User: How can a binder grip a surface that combines an exposed strand edge, whose backbone needs hydrogen bonds, with a greasy patch that needs covering? That is the problem posed by this two-component sensor histidine kinase from Burkholderiaceae, possibly a single domain of it.

Target: MLADEDPECAESWTAVLRSNGWNVVLAPDGATALLLARQATPDLLITDLNMPNMDGLSLCLAFRADPALVTVPIILASGDPLPGDAITTSHDFFLQKPVGPMMLVAAIAALAMPKKP

Starting minibinder: MLEFRAPGYRLTMEIRRLKDGYRLRRAFLDADGLESILVNIVRPERLEEVRRKHMRVYRILRDKIKAAQ

A model of the two together, with the target as the first chain:
């Protein structure tokens, strides 16, 4: 799942992910992302930090509070660097925008690749 | 600091100690000159878990670079 209100970033990242074999569900804000995730649990969430209505941190907290979503890997992304006190508690990775296609794919694969028994 | 280089590519990782934890920063410079940055700031008890995830990203990127050579 990709939660991002920027249509240029959403289009670019969706194209990269789909060409690498990922099914992408796009949400324009955190409230829509949460609604869609409750209807069908995603294998991974990528969310922008700055979104209208429900920001990326609030979305992470909502995922971790829902038993059906609590284990979903989460990537946060922002054009702003992480503040020095932004400890990783509810997300798995932070990507500072801009992000190239190889890094995006590698970060997702590191978190969401099926583990063979 | 860990570094991997190939023609047109540079992949680095830095772990820096902070007052209350660690900052893990992975930087990847691709052939188009775009630098991508992956960051975590973690408490000490989570350093091993997060370091392993960053190593997974490194191995995946390294393998993709080799396939592109």
């Amino acid at each position: 799942m990709l939660a991002d209100e920027d249509p240029e970033c959403a289009e670019s990242w969706t194209a990269v992910l789909r060409s690498n074999g990922w099914n992408v569900v796009l949400a324009p804000d955190g409230a829509t992302a949460l609604l869609l995730a409750r209807q069908a649990t995603p294998d991974l969430l990528i969310t922008d930090l700055n979104m209208p209505n429900m920001d990326g941190l609030s979305l992470c907290l909502a995922f971790r509070a829902d038993p059906a979503l609590v284990t979903v890997p989460i990537i946060l992304a922002s054009g702003d660097p992480l503040p020095g006190d932004a400890i990783t508690t509810s997300h798995d990775f932070f990507l500072q925008k801009p992000v190239g296609p190889m890094m995006l794919v590698a970060a997702i694969a590191a978190l969401a690749m099926p583990k063979k028994p | 600091m860990l570094e991997f280089r190939a023609p047109g590519y540079r992949l680095t990782m830095e772990i820096r100690r902070l007052k209350d934890g660690y900052r893990l920063r992975r930087a990847f410079l691709d052939a188009d000159g775009l630098e991508s940055i992956l960051v975590n700031i973690v408490r000490p008890e989570r350093l091993e878990e997060v370091r392993r995830k960053h190593m997974r990203v490194y191995r995946i990127l390294r393998d993709k670079i080799k396939a592109a050579q």

Advisor: The binder pairs its fourth strand with the target's edge at F94 and Q96, and lays its helix over target F93 and the helical face from M102 to A110. All structures and effects on binding here are computed, not measured. Each mutant is built on and compared with the best design so far, called the reference.

User: What do K53->Y and I60->V do in the binder's helix?

Advisor: K53 forms a salt bridge with target D92 and touches F93 and L111, while I60 lies on target A106, A109 and A110. The modelled interaction holds steady, so the reference stays. Y53 loses the bridge, V60 loses A110, and two hydrogen bonds to target T88 disappear. The contacts leave this tolerance unexplained.

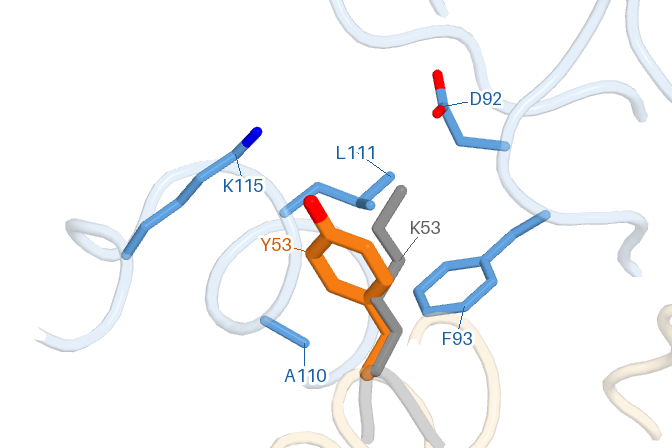
K53->Y near target D92, F93 and L111, with the old side chain gray, the new one orange and target residues blue. Throughout, dashed lines are the polar contacts of just the one model drawn; the text counts only contacts that most of the models share.

User: What about R26->V with L34->I?

Advisor: R26, on the third strand, grazes target M103, and L34, on the fourth, rests against target P98 and G100. The modelled interaction gets stronger, making this mutant the reference. V26 still grazes M103 and I34 keeps only P98, so added contact is not the explanation. Beta-branched residues favor strands and may steady the sheet, though neither change can be credited alone.

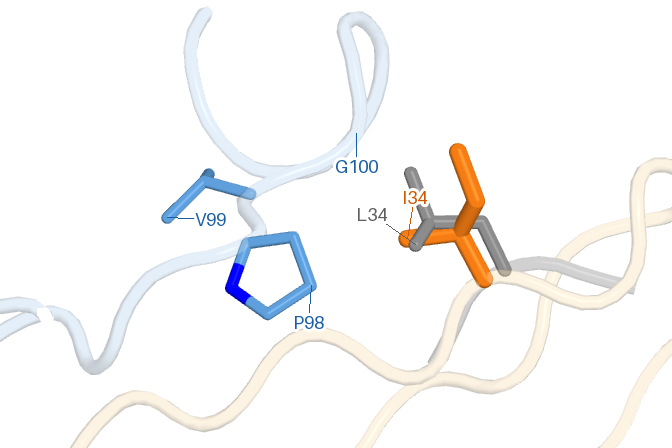
L34->I beside target P98, V99 and G100.

User: And I37->L with I60->K?

Advisor: I37 pairs its backbone with target Q96, and I60 covers the three target alanines. There is little difference in the modelled interaction, and neither change is kept. L37 adds packing against Q96, while K60 reaches the same alanines, probably through lysine's hydrocarbon stem.

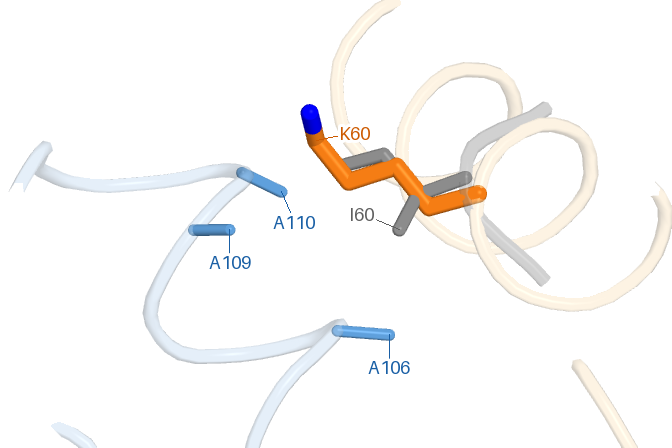
I60->K against target A106, A109 and A110.

User: How does E35->D with V57->A fare?

Advisor: E35, on the fourth strand, skims target P98, and V57, in the helix, contacts target F93 and A110. The modelled interaction stays level, leaving the reference in place. D35 remains peripheral, A57 only brushes target A106 and A110, and binder I34 gains target G100. Bulk at 57 seems dispensable.

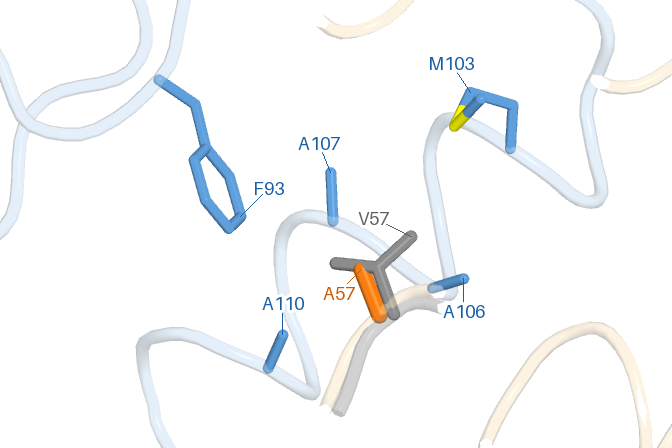
V57->A near target F93, A106 and A110.

User: What happens with K19->P?

Advisor: K19 sits in a binder loop without lasting target contact. The modelled interaction is essentially unchanged, so lysine stays. Proline makes no steady contact either, and the loop apparently accepts its rigidity.

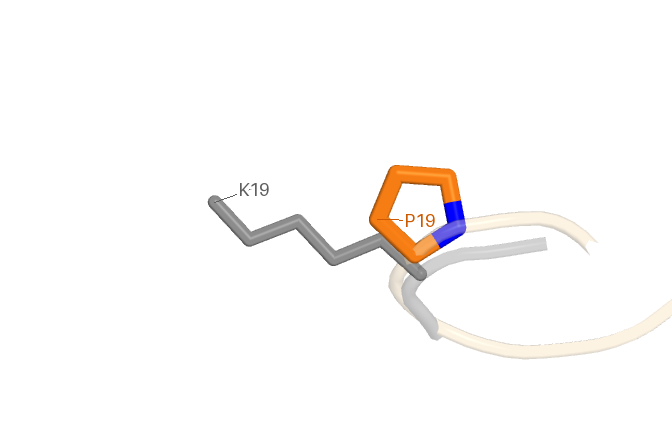
K19->P, with no target residue close enough to draw.

User: What about F28->W with I37->A?

Advisor: F28, on the third strand, lies against target M102 and M103, and I37 pairs with target Q96. The modelled interaction gets weaker, and the mutant is dropped. W28 keeps only M102, while A37 preserves the backbone bond. Tryptophan may fit awkwardly, or alanine may support the strand less well.

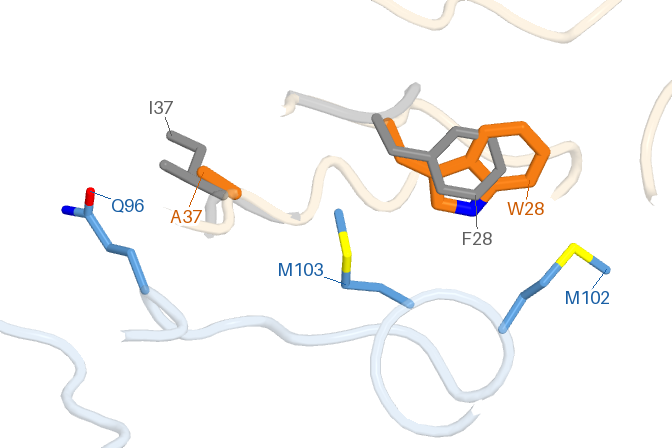
I37->A and F28->W with target Q96, M102 and M103.

User: And I34->V with V39->A?

Advisor: I34 touches target P98, while V39 contacts target L82 and F94 and pairs with the F94 backbone. The modelled interaction hardly moves, and the reference stands. V34 just brushes target G100, and A39 retains only the backbone bond, which may be what matters most at that position.

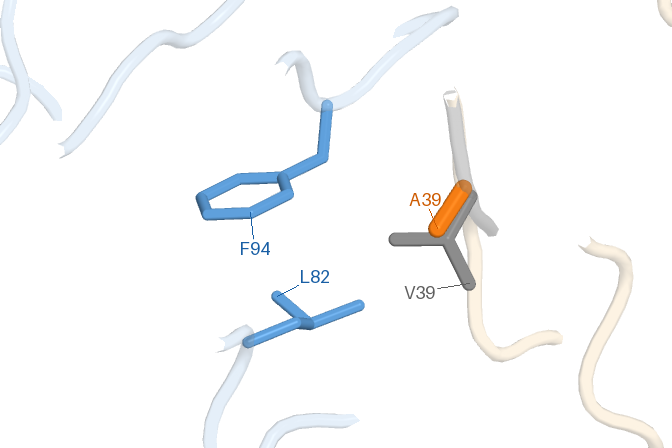
V39->A beside target L82 and F94.

User: What comes of V39->L with N40->W?

Advisor: V39 sits against target L82 and F94, and N40 hydrogen bonds to the backbone of target D92 and touches F93. This pair weakens the modelled interaction and is discarded. L39 loses L82, W40 lies against target T88, H91 and D92, and binder I41 loses its backbone pairing with T88. The combined bulk may disturb this end of the strand.

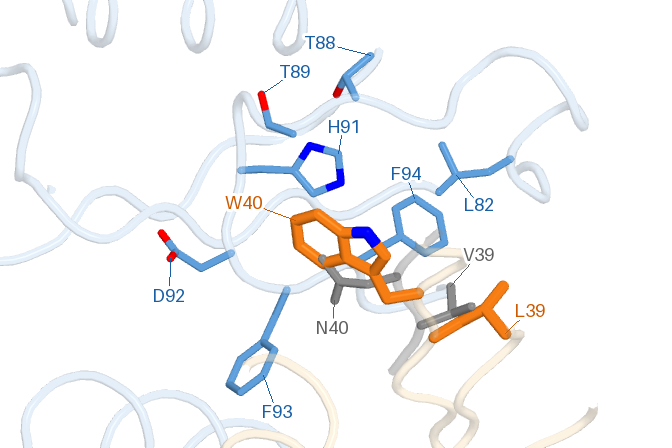
N40->W and V39->L among target L82, T88, H91, D92 and F94.

User: What does F28->Q do alone?

Advisor: F28 contacts target M102 and M103. With glutamine the modelled interaction is about as strong, and the reference is retained. Q28 touches only M102, while binder I37 gains packing on target Q96. An aromatic ring seems unnecessary, and losing M103 is unlikely by itself to explain the F28->W mutant.

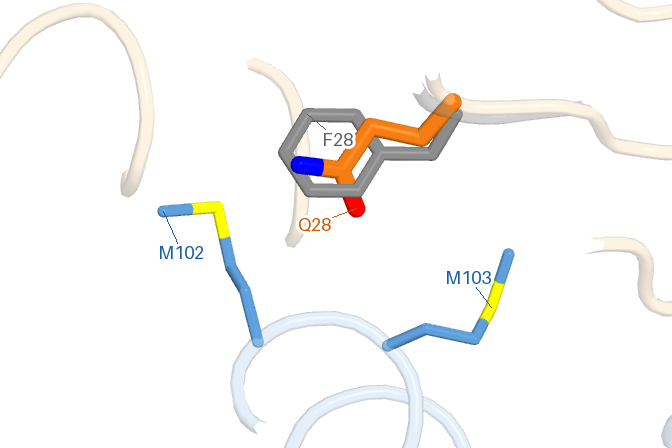
F28->Q next to target M102 and M103.

User: How about I37->Y with L38->F?

Advisor: I37 pairs with target Q96, and L38 nestles among target F93, L95 and M103. The modelled interaction comes out weaker, so neither is adopted. Y37 keeps the backbone bond, and F38 touches the same partners and target A107. No lost contact accounts for this, though a rigid ring at either position could strain the fit.

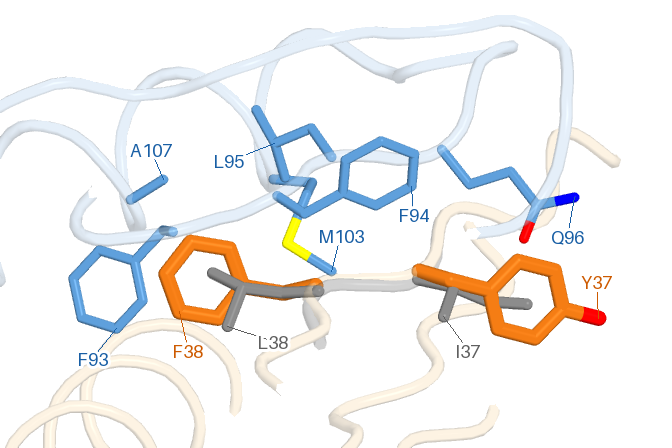
L38->F and I37->Y with target F93, L95, Q96, M103 and A107.

User: And L38->M with D63->E?

Advisor: L38 occupies that hydrophobic hollow, whereas D63, in the helix, has no steady target partner. The modelled interaction is much the same, as the reference remains. M38 keeps target F93, L95 and M103, E63 stays out of contact, and binder N40 slips off F93. Flexible methionine probably adapts to leucine's space.

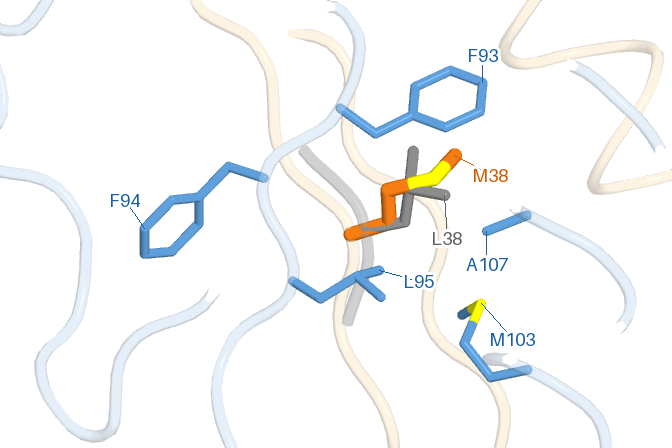
L38->M among target F93, L95 and M103.

User: What about E35->D with I60->L?

Advisor: E35 skims target P98, and I60 covers target A106, A109 and A110. No real shift appears in the modelled interaction, so both are left behind. The new residues keep those contacts, and binder I34 gains target G100. The flat alanine patch seems undemanding about side-chain shape.

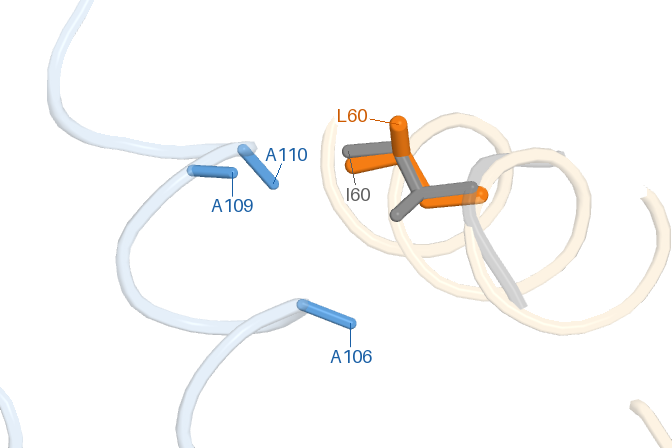
I60->L over target A106, A109 and A110.

User: What does L38->I do?

Advisor: L38 meets target F93, L95 and M103. The modelled interaction neither strengthens nor weakens appreciably, and leucine stays. I38 holds the same partners, although binder N40 loses F93. A nonaromatic hydrophobic residue of about this size appears sufficient.

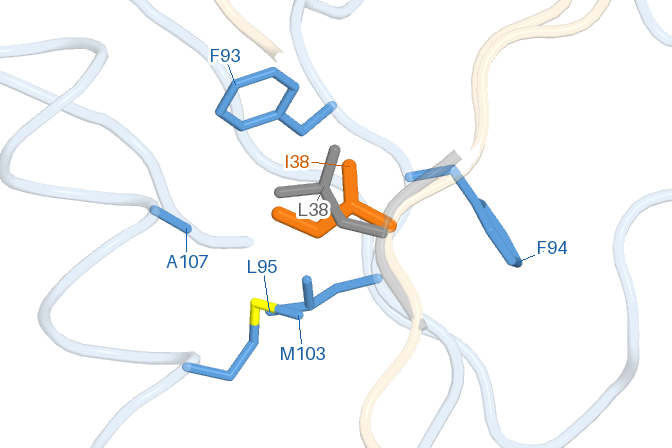
L38->I facing target F93, L95 and M103.

User: And I37->L with N40->L?

Advisor: I37 pairs with target Q96, while N40 bonds to the target D92 backbone and touches F93. The modelled interaction remains comparable, and the reference carries on. L37 adds Q96 packing, and L40 lies against target T88, D92 and F93. Packing may make up for the lost hydrogen bond.

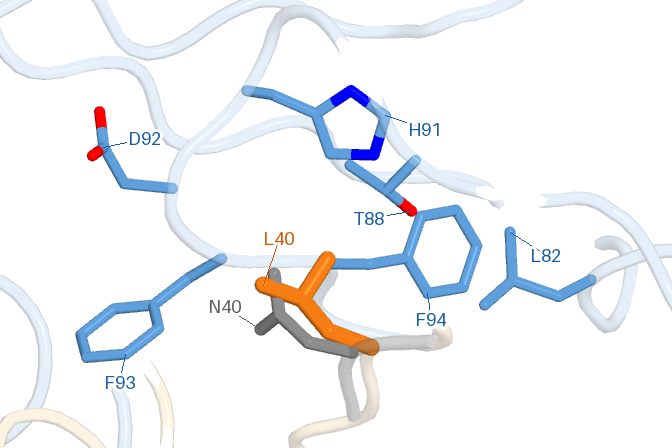
N40->L near target T88, D92 and F93.

User: How does A27->I with F28->L fare?

Advisor: On the third strand, A27 has no steady target contact, and F28 touches target M102 and M103. The modelled interaction strengthens, and both changes enter the reference. I27 remains off the target and L28 keeps only M102. Binder I34 gains target G100 and binder I37 gains packing on target Q96, while binder K53 loses target L111. The sheet may settle more favorably, through either change or both.

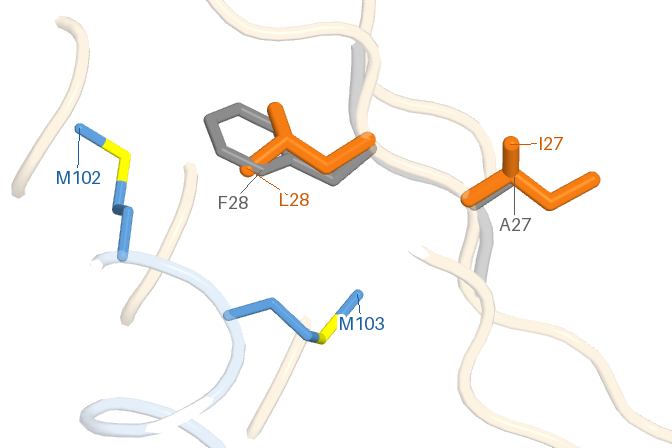
F28->L and A27->I with target M102 and M103.

User: What about I34->D with I41->T?

Advisor: At opposite ends of the pairing strand, I34 covers target P98 and G100, and I41 touches target L82 and I87 and bonds to T88. The result is a weaker modelled interaction, so both isoleucines stay. D34 loses steady contact, while T41 trades L82 for target A86 and keeps its backbone bonds. Reduced hydrophobic cover at either end is a plausible cause.

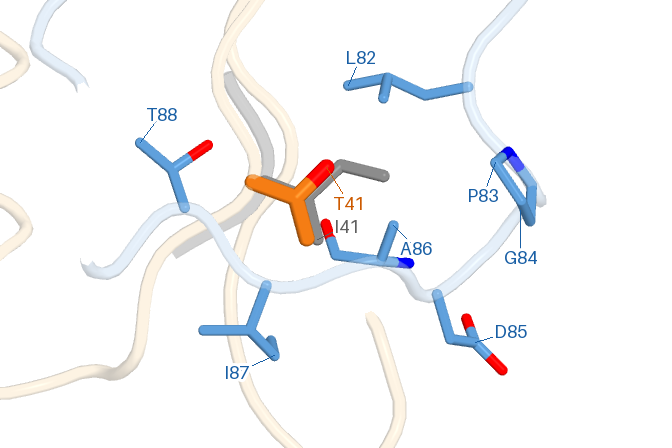
I41->T beside target L82, A86, I87 and T88.

User: What happens with I15->E?

Advisor: I15, on the second strand, makes no lasting contact with the target. The modelled interaction gets stronger, and this mutant becomes the reference. E15 has no steady partner either, so the contacts offer no explanation. An effect on the binder's fold or overall charge is possible.

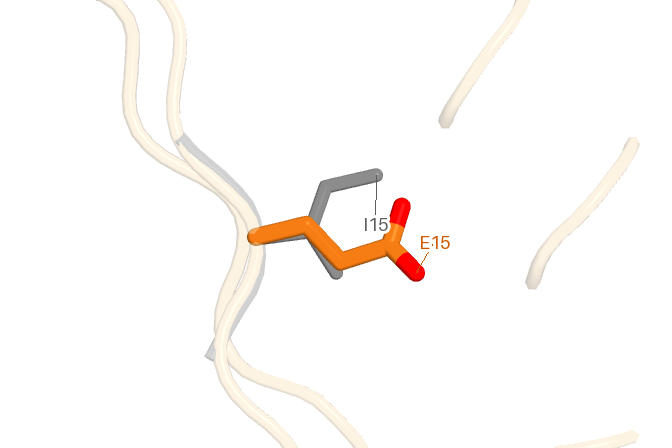
I15->E, with no target residue within drawing range.

User: And V39->E with D63->E?

Advisor: V39 contacts target L82 and F94, and D63 lacks a steady partner. The modelled interaction stays about even, and the mutant is set aside. E39 keeps just the backbone bond to F94, E63 gains nothing, and binder I37 loses its packing on target Q96. As with alanine, the backbone at 39 seems to matter more than the side chain.

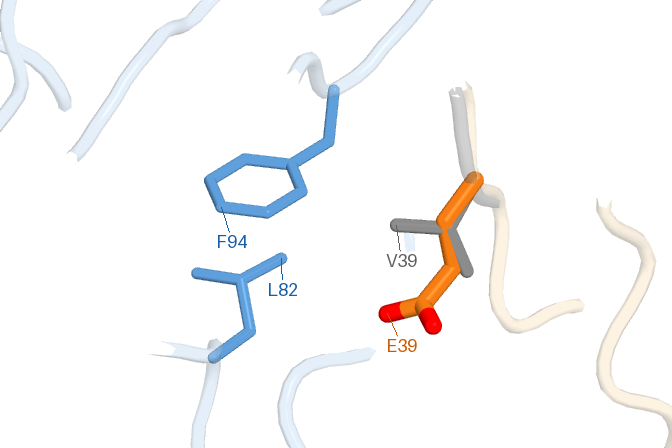
V39->E next to target L82 and F94.

User: What do K53->F and H54->K do?

Advisor: Both helix residues touch target F93, and K53 also bridges to target D92. Together the changes make the modelled interaction weaker, and they are not kept. F53 retains F93 without the bridge, K54 scarcely reaches F93, and binder L38 loses target A107. The K53->Y mutant tolerates losing the bridge, so poorer packing around 54 may contribute, but that change is not isolated.

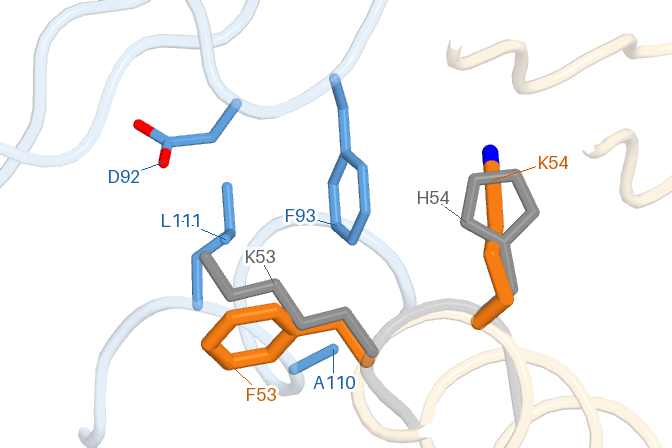
K53->F and H54->K near target D92 and F93.

User: Which design comes out best, and what does this target want?

Advisor: The best carries I15->E, R26->V, A27->I, F28->L and L34->I, and its modelled interaction is far stronger than the starting design's.

Final sequence: MLEFRAPGYRLTMEERRLKDGYRLRVILLDADGIESILVNIVRPERLEEVRRKHMRVYRILRDKIKAAQ

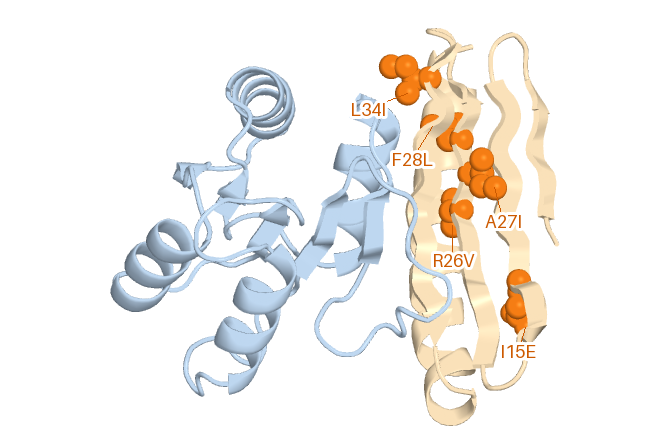
The final complex, with the target pale blue, the binder pale orange and side chains that differ from the start as orange spheres.

The predictions favor a binder strand whose backbone pairs at 37, 39 and 41 with target Q96, F94 and T88. Along it, they favor isoleucine at 34 against target P98 and G100, leucine, isoleucine or methionine at 38 among target F93, L95 and M103, and a hydrophobic residue at 41 against target L82 and I87. Position 39 accepts small or charged side chains, and 40 accepts asparagine or leucine.

In the binder's helix, K53, H54 and V57 cover target F93, L61 lies on target M102, M103 and A106, and position 60 accepts various side chains that offer hydrocarbon to the target's alanines. Behind the pairing strand, the predictions favor V26, I27, L28 and E15, although only L28 packs steadily against the target.

They disfavor mutants with large rings added at 37, 38 or 40, tryptophan at 28 with alanine at 37, polar residues at both 34 and 41, and F53 with K54. Each of those warnings rests on paired changes, so none singles out one residue.